# Side-chain edits in a nanobody against a Flavobacterium DUF5689 protein

The starting design was a 126-residue nanobody directed at a DUF5689 domain-containing protein from Flavobacterium, whose sequence here may cover only one domain. All structures and outcomes described are model predictions, not experimental results.

Target sequence: MKTIKSILKLLILTLAFTTVSCDDEPVDPALDLNAGNSSNSLFTAKIDGTNFVAAQTIGDFSETALGDQLIISGLTNNGKSISLQIINPSVGTFPASTESSNLSLLQYFDTAMGSINGAFSSFNPLTSTSIGTITITNFDRTNDKVSGTFSFSAYNISNSTTKLVTEGVFTNVEFDNQVD

Starting nanobody: QVQLVESGGGLVQAGDSLRLSCAASGRISLGAAVAWFRQAPGKEREFVAAIYVPFGITYYADSVRGRFTISKDNAKNTVNLRMNSLKSEDTAIYYCAAQLFFLPWGIYKPEDYHYWGQGTQVTVSS

Computed backbone of the complex, before any changes:
């Protein structure tokens, strides 16, 4: 039940996301602080110094074979998104890692660049290294909300480019809780 | 353990359509990628199509582009492969696979998928 409702919201957002024009008029982040799925939620960062302000946030907390997985995403109205993935989350600091016991992955997407050329990850498969950190400052299992910070070097293997994602903040992001 | 289960395979004639479905036992995060691979007798497993579930981004092998459509059915929590204009060359065991975490440049690589189904046979007679 809860998963289906969250999936429907995500699917609707994805469809709206894919219809955004490739013309690059930045949205003023201060004017859109309350847009999105969750009142009072915030998801912001800088991409190579340019503001990223999510219009919508999505959170999911569910069981996987690797453990309990938290996914937190922020989506803009102009086809950009950031997704954070943490296995067995808690309050604390999680260096980016693709180790199955310590998985923490940060990703940036820009659909205007295409599905492969627009995908960037904290993981660099050529060097087998990850550069980034997620810090969870509040993990409210009673109200299903999470807050924290993040930063990472976002690498794209297809065009060998890197984007620097800094000053990442998420505040009171609701997640669809399917654990227990 | 999480188990992926494929259904919808069978024997059809060239030019026919089929719909394959992939479901998971237990709870699977929908922040992951789901793909179909296929393996014909005596050949290696090859990529067919994939979908990155959160944003609906789709990927197709050149041999199936325009004939096959991958989609997510959120109400049933399934990933489906609609196969139109089937050819004898499409005869294979079709496998569903999932990435627990998204590896966009690994989308075509079987070794970058963490869960696999047991496969469903599709046979296209001329």
């Amino acid at each position: 039940m809860k998963t289906i409702k969250s999936i429907l919201k995500l699917l609707i957002l994805t469809l709206a996301f894919t219809t955004v024009s490739c013309d690059d008029e930045p949205v003023d982040p201060a004017l859109d602080l309350n847009a999105g799925n969750s009142s009072n939620s915030l998801f912001t960062a800088k991409i190579d110094g340019t503001n990223f302000v999510a219009a919508q946030t999505i959170g999911d907390f569910s069981e996987t074979a690797l453990g309990d997985q938290l996914i937190i995403s922020g989506l803009t109205n102009n086809g950009k998104s950031i997704s954070l993935q943490i296995i067995n989350p808690s309050v604390g600091t999680f260096p980016a890692s693709t180790e199955s016991s310590n998985l923490s992955l940060l990703q940036y997407f820009d659909t205007a660049m295409g599905s492969i050329n627009g995908a960037f990850s904290s993981f660099n498969p050529l060097t087998s290294t990850s550069i980034g950190t997620i810090t969870i400052t509040n993990f409210d299992r009673t109200n299903d909300k999470v807050s924290g910070t993040f930063s990472f070097s976002a690498y794209n293997i297809s065009n060998s480019t890197t984007k620097l994602v800094t000053e990442g903040v998420f505040t009171n992001v609701e997640f669809d809780n399917q654990v227990d | 353990q999480v188990q992926l289960v494929e259904s919808g395979g069978g024997l059809v004639q060239a030019g026919d359509s089929l719909r394959l479905s992939c479901a998971a036992s237990g709870r699977i995060s929908l922040g992951a990628a789901v793909a179909w691979f296929r393996q014909a007798p005596g050949k290696e497993r090859e990529f067919v199509a994939a979908i990155y579930v959160p944003f609906g981004i789709t990927y197709y092998a050149d041999s199936v582009r325009g004939r096959f459509t991958i989609s997510k059915d959120n109400a049933k929590n399934t990933v489906n492969l609609r196969m139109n204009s089937l050819k004898s060359e499409d005869t294979a065991i079709y496998y569903c696979a999932a990435q627990l975490f998204f590896l966009p440049w690994g989308i075509y690589k079987p070794e970058d998928y963490h869960y696999w189904g047991q496969g469903t046979q599709v046979t296209v007679s001329s």

Residues are numbered sequentially along each chain, without an antibody numbering scheme.

The nanobody sat across the target's strands and adjoining loops. In its CDR1 loop, S29 hydrogen-bonded to target Q69. In CDR2, Y52 and F55 lay against target F109, and I57 and Y59 against target S115. CDR3 made backbone hydrogen bonds to target Q85 and Q107, while its W105 rested on target S121, P125 and I157. Each variant was built on the best design so far and compared with it. Edits always refer to the binder.

## The loops across the target's strands

G31K with L100A likely disfavored complex formation. Binder G31 had grazed target I71, while binder L100 lay against target L66 and bonded through its backbone to target Q85. The variant had no reliable pose, so lysine crowding and lost leucine packing remained only possibilities.

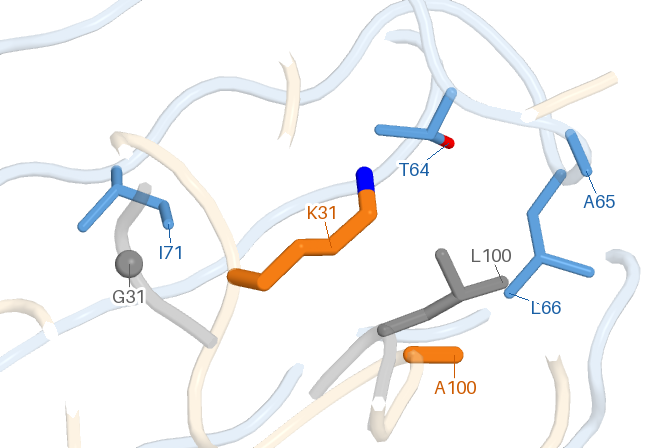
L100A and G31K laid onto the earlier pose near target L66 and I71, with old side chains gray, new ones orange and target residues blue. The close-ups each come from a single predicted structure, whose polar contacts are dashed; the text follows the consensus of the predictions, so the two can differ.

With L30V and P54I, the complex was predicted to form far more readily. Neither original residue had held a steady contact. In a shifted pose, V30 met target D60 and I71, I54 met target I58, and binder R27 gained a salt bridge to target D60. The branched side chains plausibly suited the two target isoleucines. Both edits were carried forward.

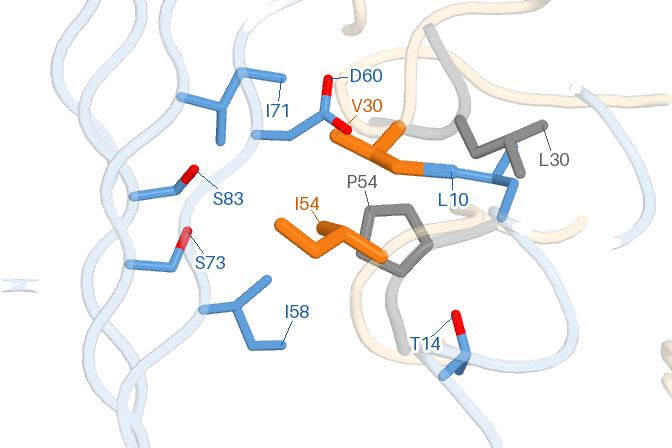
P54I and L30V beside target I58, D60 and I71.

Predicted affinity fell sharply after F55G and W105F. Binder F55 had covered target S73, L75, S81, S83 and F109, and binder W105 had covered target S121, F123, P125 and I157. No dependable pose emerged, perhaps because removing one ring and shrinking the other sacrificed too much buried surface.

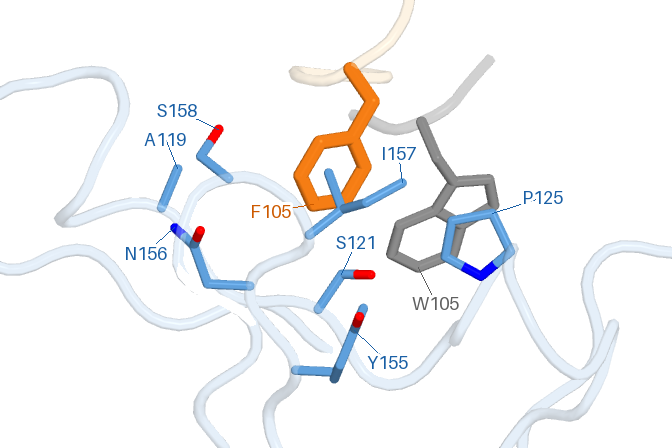
W105F near target S121, P125 and I157.

G26A and S29Y together likely hindered complex formation. Position 26 had no steady contact either way. Binder S29 had hydrogen-bonded to target Q69, whereas tyrosine found no lasting partner, suggesting that a short hydroxyl side chain fitted better.

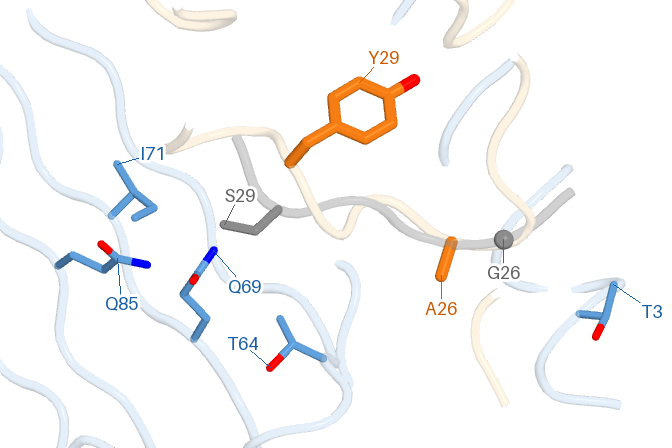
S29Y and G26A, with target T64, Q69 and I71.

The binder carrying V30S and P104I was expected to form its complex more readily. S30 gave up valine's contact with target I71 but hydrogen-bonded to target D60. I104 kept proline's contact with target A119 and added a backbone bond to target Q107, plausibly using the amide hydrogen that proline lacks. As the pose shifted, binder Y52 bonded to target S83 and binder F101 reached target Q85 and I87. Both edits were retained.

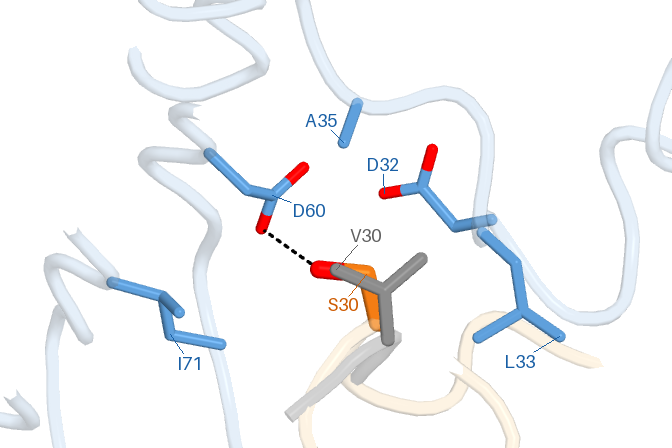
V30S near target D60 and I71, with the old binder laid onto the new pose.

## CDR2 and the surrounding contacts

Modelled affinity decreased greatly following T58Y and Y115W. Binder T58 had made a backbone hydrogen bond to target S115, which tyrosine only brushed, and binder position 115 lost its faint contact with target A65. The bond from binder S30 to target D60 also disappeared, suggesting that the larger rings unsettled the wider pose.

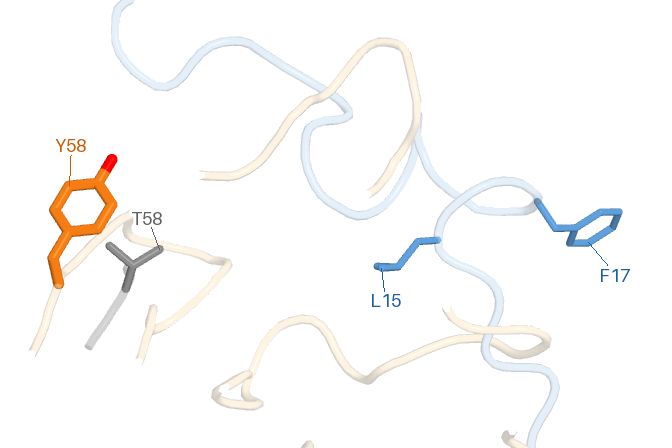
T58Y, with target L15 and F17.

G31S with Y52I likely worked against complex formation. S31 sat more firmly on target I71 than glycine had. I52 still met target F109 but had no hydroxyl to maintain tyrosine's bond to target S83. Binder S30 and W105 also lost hydrogen bonds, and gains elsewhere apparently did not compensate.

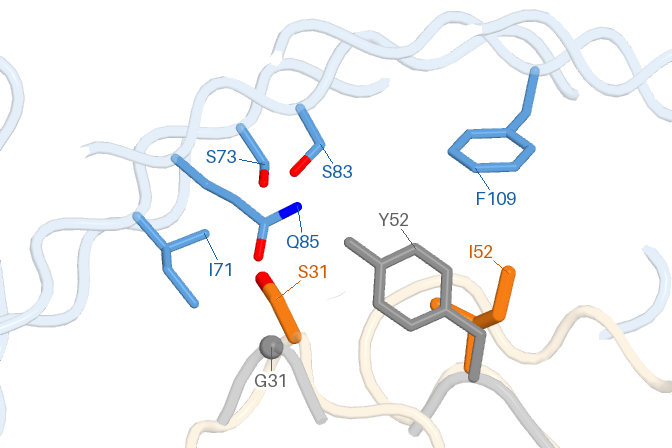
Y52I and G31S near target I71, S83 and F109.

After W105Q and H114Y, the complex was predicted to form less readily. Binder W105 had spanned target A119, S121, P125, N156 and I157 and hydrogen-bonded to the backbone of target Y155. Glutamine reached only target F123 and P125, probably a poor substitute for the broad indole ring. Binder position 114 traded target L66 for A65.

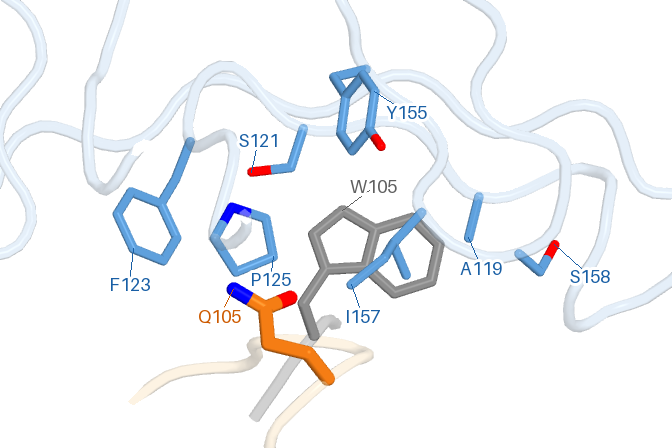
W105Q among target F123, P125, Y155 and I157.

Computed affinity dropped steeply with R27N and T58I. In the best design so far, binder R27 formed a salt bridge with target D32, and the backbone of binder T58 bonded to target S115. Neutral asparagine could not supply that charge pairing, but without a credible pose the cause stayed uncertain.

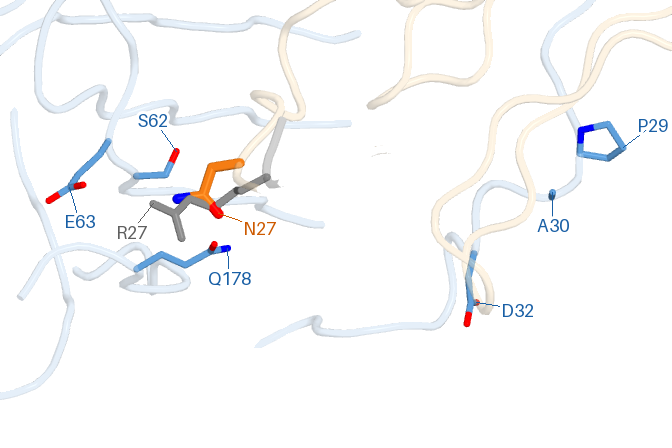
R27N near target D32, S62 and E63.

T58P with Y108W likely left complex formation about unchanged. P58 preserved the backbone bond to target S115, so threonine's side chain appeared dispensable. Binder position 108 exchanged packing on target I116 for a glancing contact with target I157. Neither edit was kept.

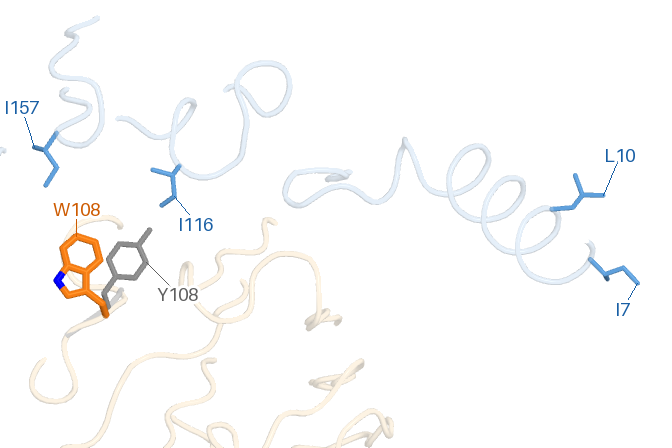
Y108W, with target I116 and I157.

## The patch around target I58, D60 and Q69

With S29F and I54P, the complex was expected to form far less readily. Like tyrosine earlier, F29 lost serine's bond to target Q69. Restoring proline at binder position 54 reduced the packing on target I58 to a light touch. Both losses plausibly contributed, as did the withdrawal of binder F101 from target Q85 and I87.

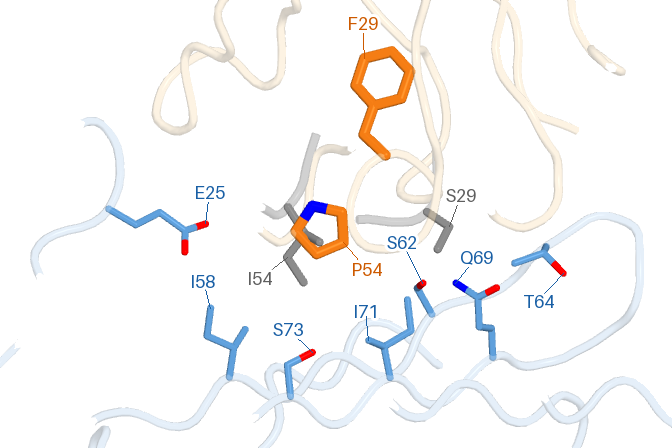
I54P and S29F near target I58 and Q69.

Predicted affinity declined markedly following S30L and I57P. L30 touched target D60 but could not hydrogen-bond to it as serine had. Binder I57 had lain against target F109, T111 and S115, whereas proline only skimmed S115. CDR3 also lost backbone bonds to target Q85 and Q107, suggesting that the disturbance spread between loops.

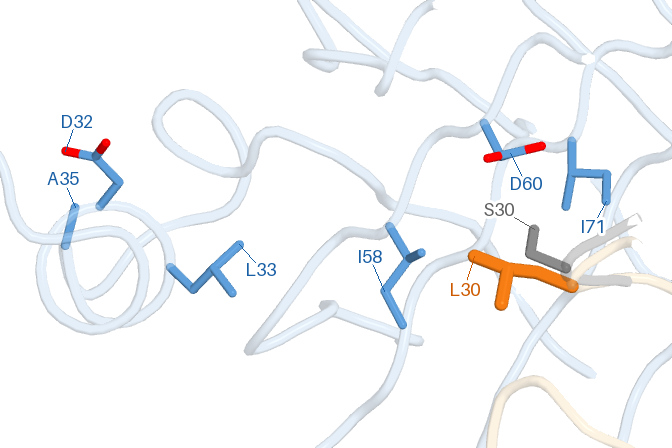
S30L beside target I58, D60 and I71.

## CDR3 and its neighboring loops

G56E with L103Q likely favored complex formation. Binder position 56 made no steady contact before or after, and Q103 lay against target L105 and F123 just as leucine had. The pose shifted and binder F55 gained target I82, but the contacts did not clearly explain the improvement. Both edits were carried forward.

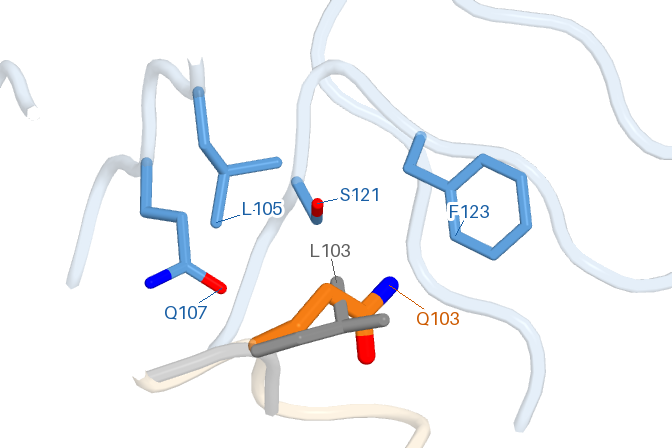
L103Q near target L105, Q107 and F123.

Given I57N and W105L, the complex was predicted to form much less readily. The edits replaced binder I57, which rested on target F109, T111 and S115, with a polar residue, and removed the indole that bonded to target Y155. No reliable pose remained. Leucine presumably could match neither tryptophan's breadth nor its hydrogen bond.

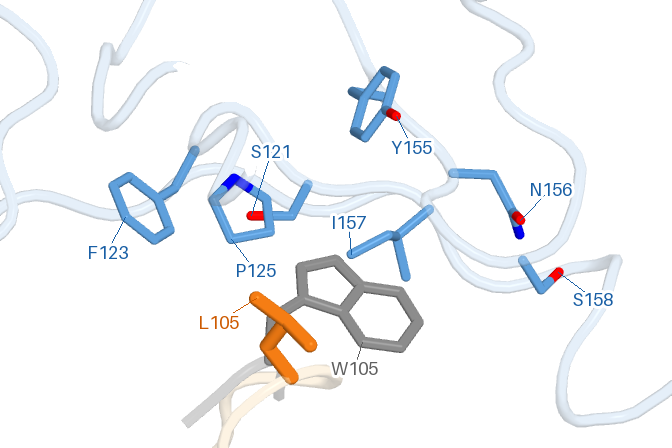
W105L among target P125, Y155 and I157.

Modelled affinity was far lower after I54Y and L100G. Binder I54 had packed against target I58, and the backbone of binder L100 had bonded to target Q69. The variant could not be placed with confidence. Tyrosine may have been too bulky, or glycine may have loosened CDR3.

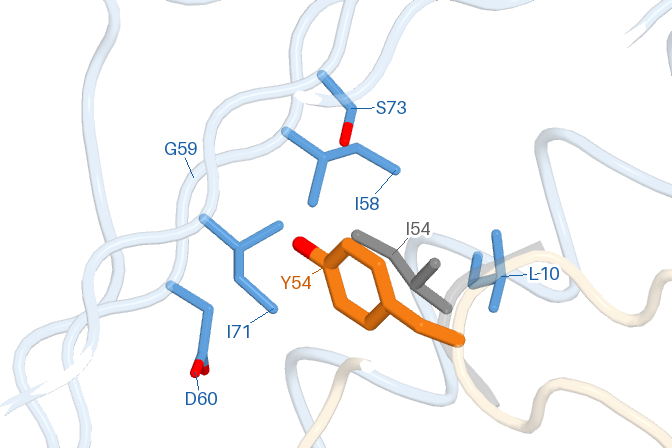
I54Y near target I58, D60 and I71.

S29A with Y52T likely disfavored complex formation strongly. Binder S29 had bonded to target D60 and Q69, whereas alanine merely grazed the distant target I157. T52 lost tyrosine's contacts with target S83 and F109, and binder F55 lost part of its footing. Removing both polar anchors may have let the binder slip.

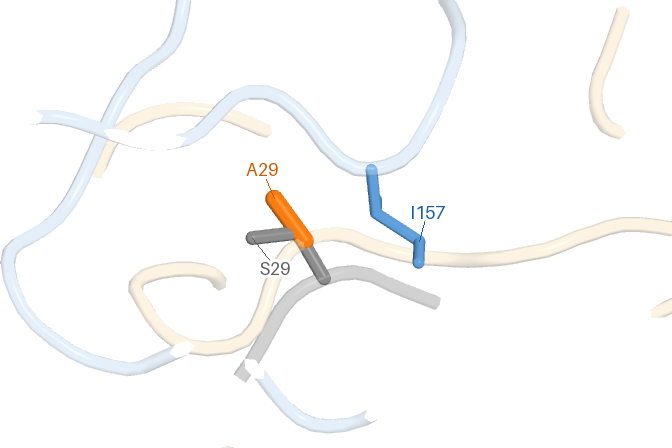
S29A and target I157, with the old binder laid onto the new pose.

With G31T and F101K, the complex was expected to form far less readily. Binder G31 had lightly touched target I71 and Q85, while binder F101 nestled against target Q85, I87, L103, S104 and L105. No trustworthy pose was found. Lysine's charge probably suited that largely nonpolar site poorly, and threonine may have added crowding.

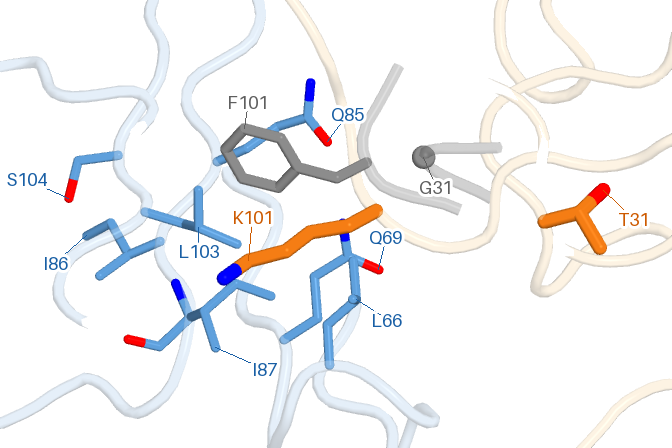
F101K and G31T laid onto the earlier pose near target Q85, I87 and L103.

## The complete interface

The best design overall carried L30S, P54I, G56E, L103Q and P104I. It had a confidently modelled interface and was predicted to bind far better than the starting design.

Final nanobody: QVQLVESGGGLVQAGDSLRLSCAASGRISSGAAVAWFRQAPGKEREFVAAIYVIFEITYYADSVRGRFTISKDNAKNTVNLRMNSLKSEDTAIYYCAAQLFFQIWGIYKPEDYHYWGQGTQVTVSS

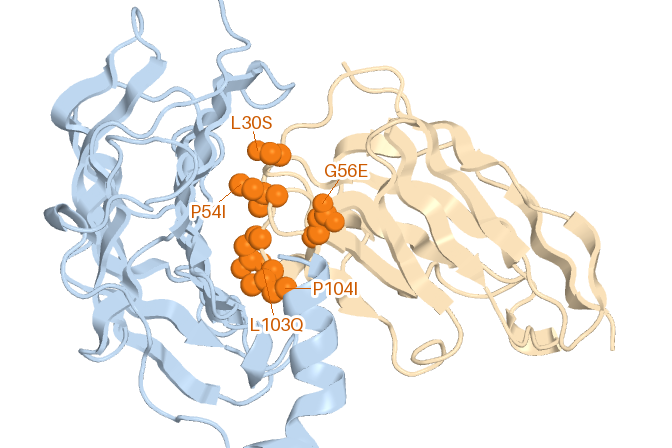
The final complex, with the target pale blue, the binder pale orange and side chains that differ from the start as orange spheres.

Because edits came in pairs, the preferences at individual positions are inferences. The predictions favored aromatic anchors on the binder: Y52 for target S83 and F109, F55 around target L75 and F109, F101 against target I87, L103 and L105, and W105 between target P125 and I157, bonding to the backbone of target Y155. They also favored branched nonpolar residues, with binder I54 on target I58 and binder I57 on target F109 and T111. Leucine stayed at binder position 100, and isoleucine at 104 left a backbone amide available for target Q107.

In CDR1, the predictions favored R27 for the target's acidic residues, finally D60 and D176, and a small hydroxyl at 29 for target D60 and Q69. Serine at binder position 30 was also retained, although it was not among the final steady contacts. The predictions argued against shrinking or charging the aromatic anchors, placing proline at binder positions 54 or 57, enlarging binder G31, or disturbing the backbone bonds to target Q85, Q107 and S115.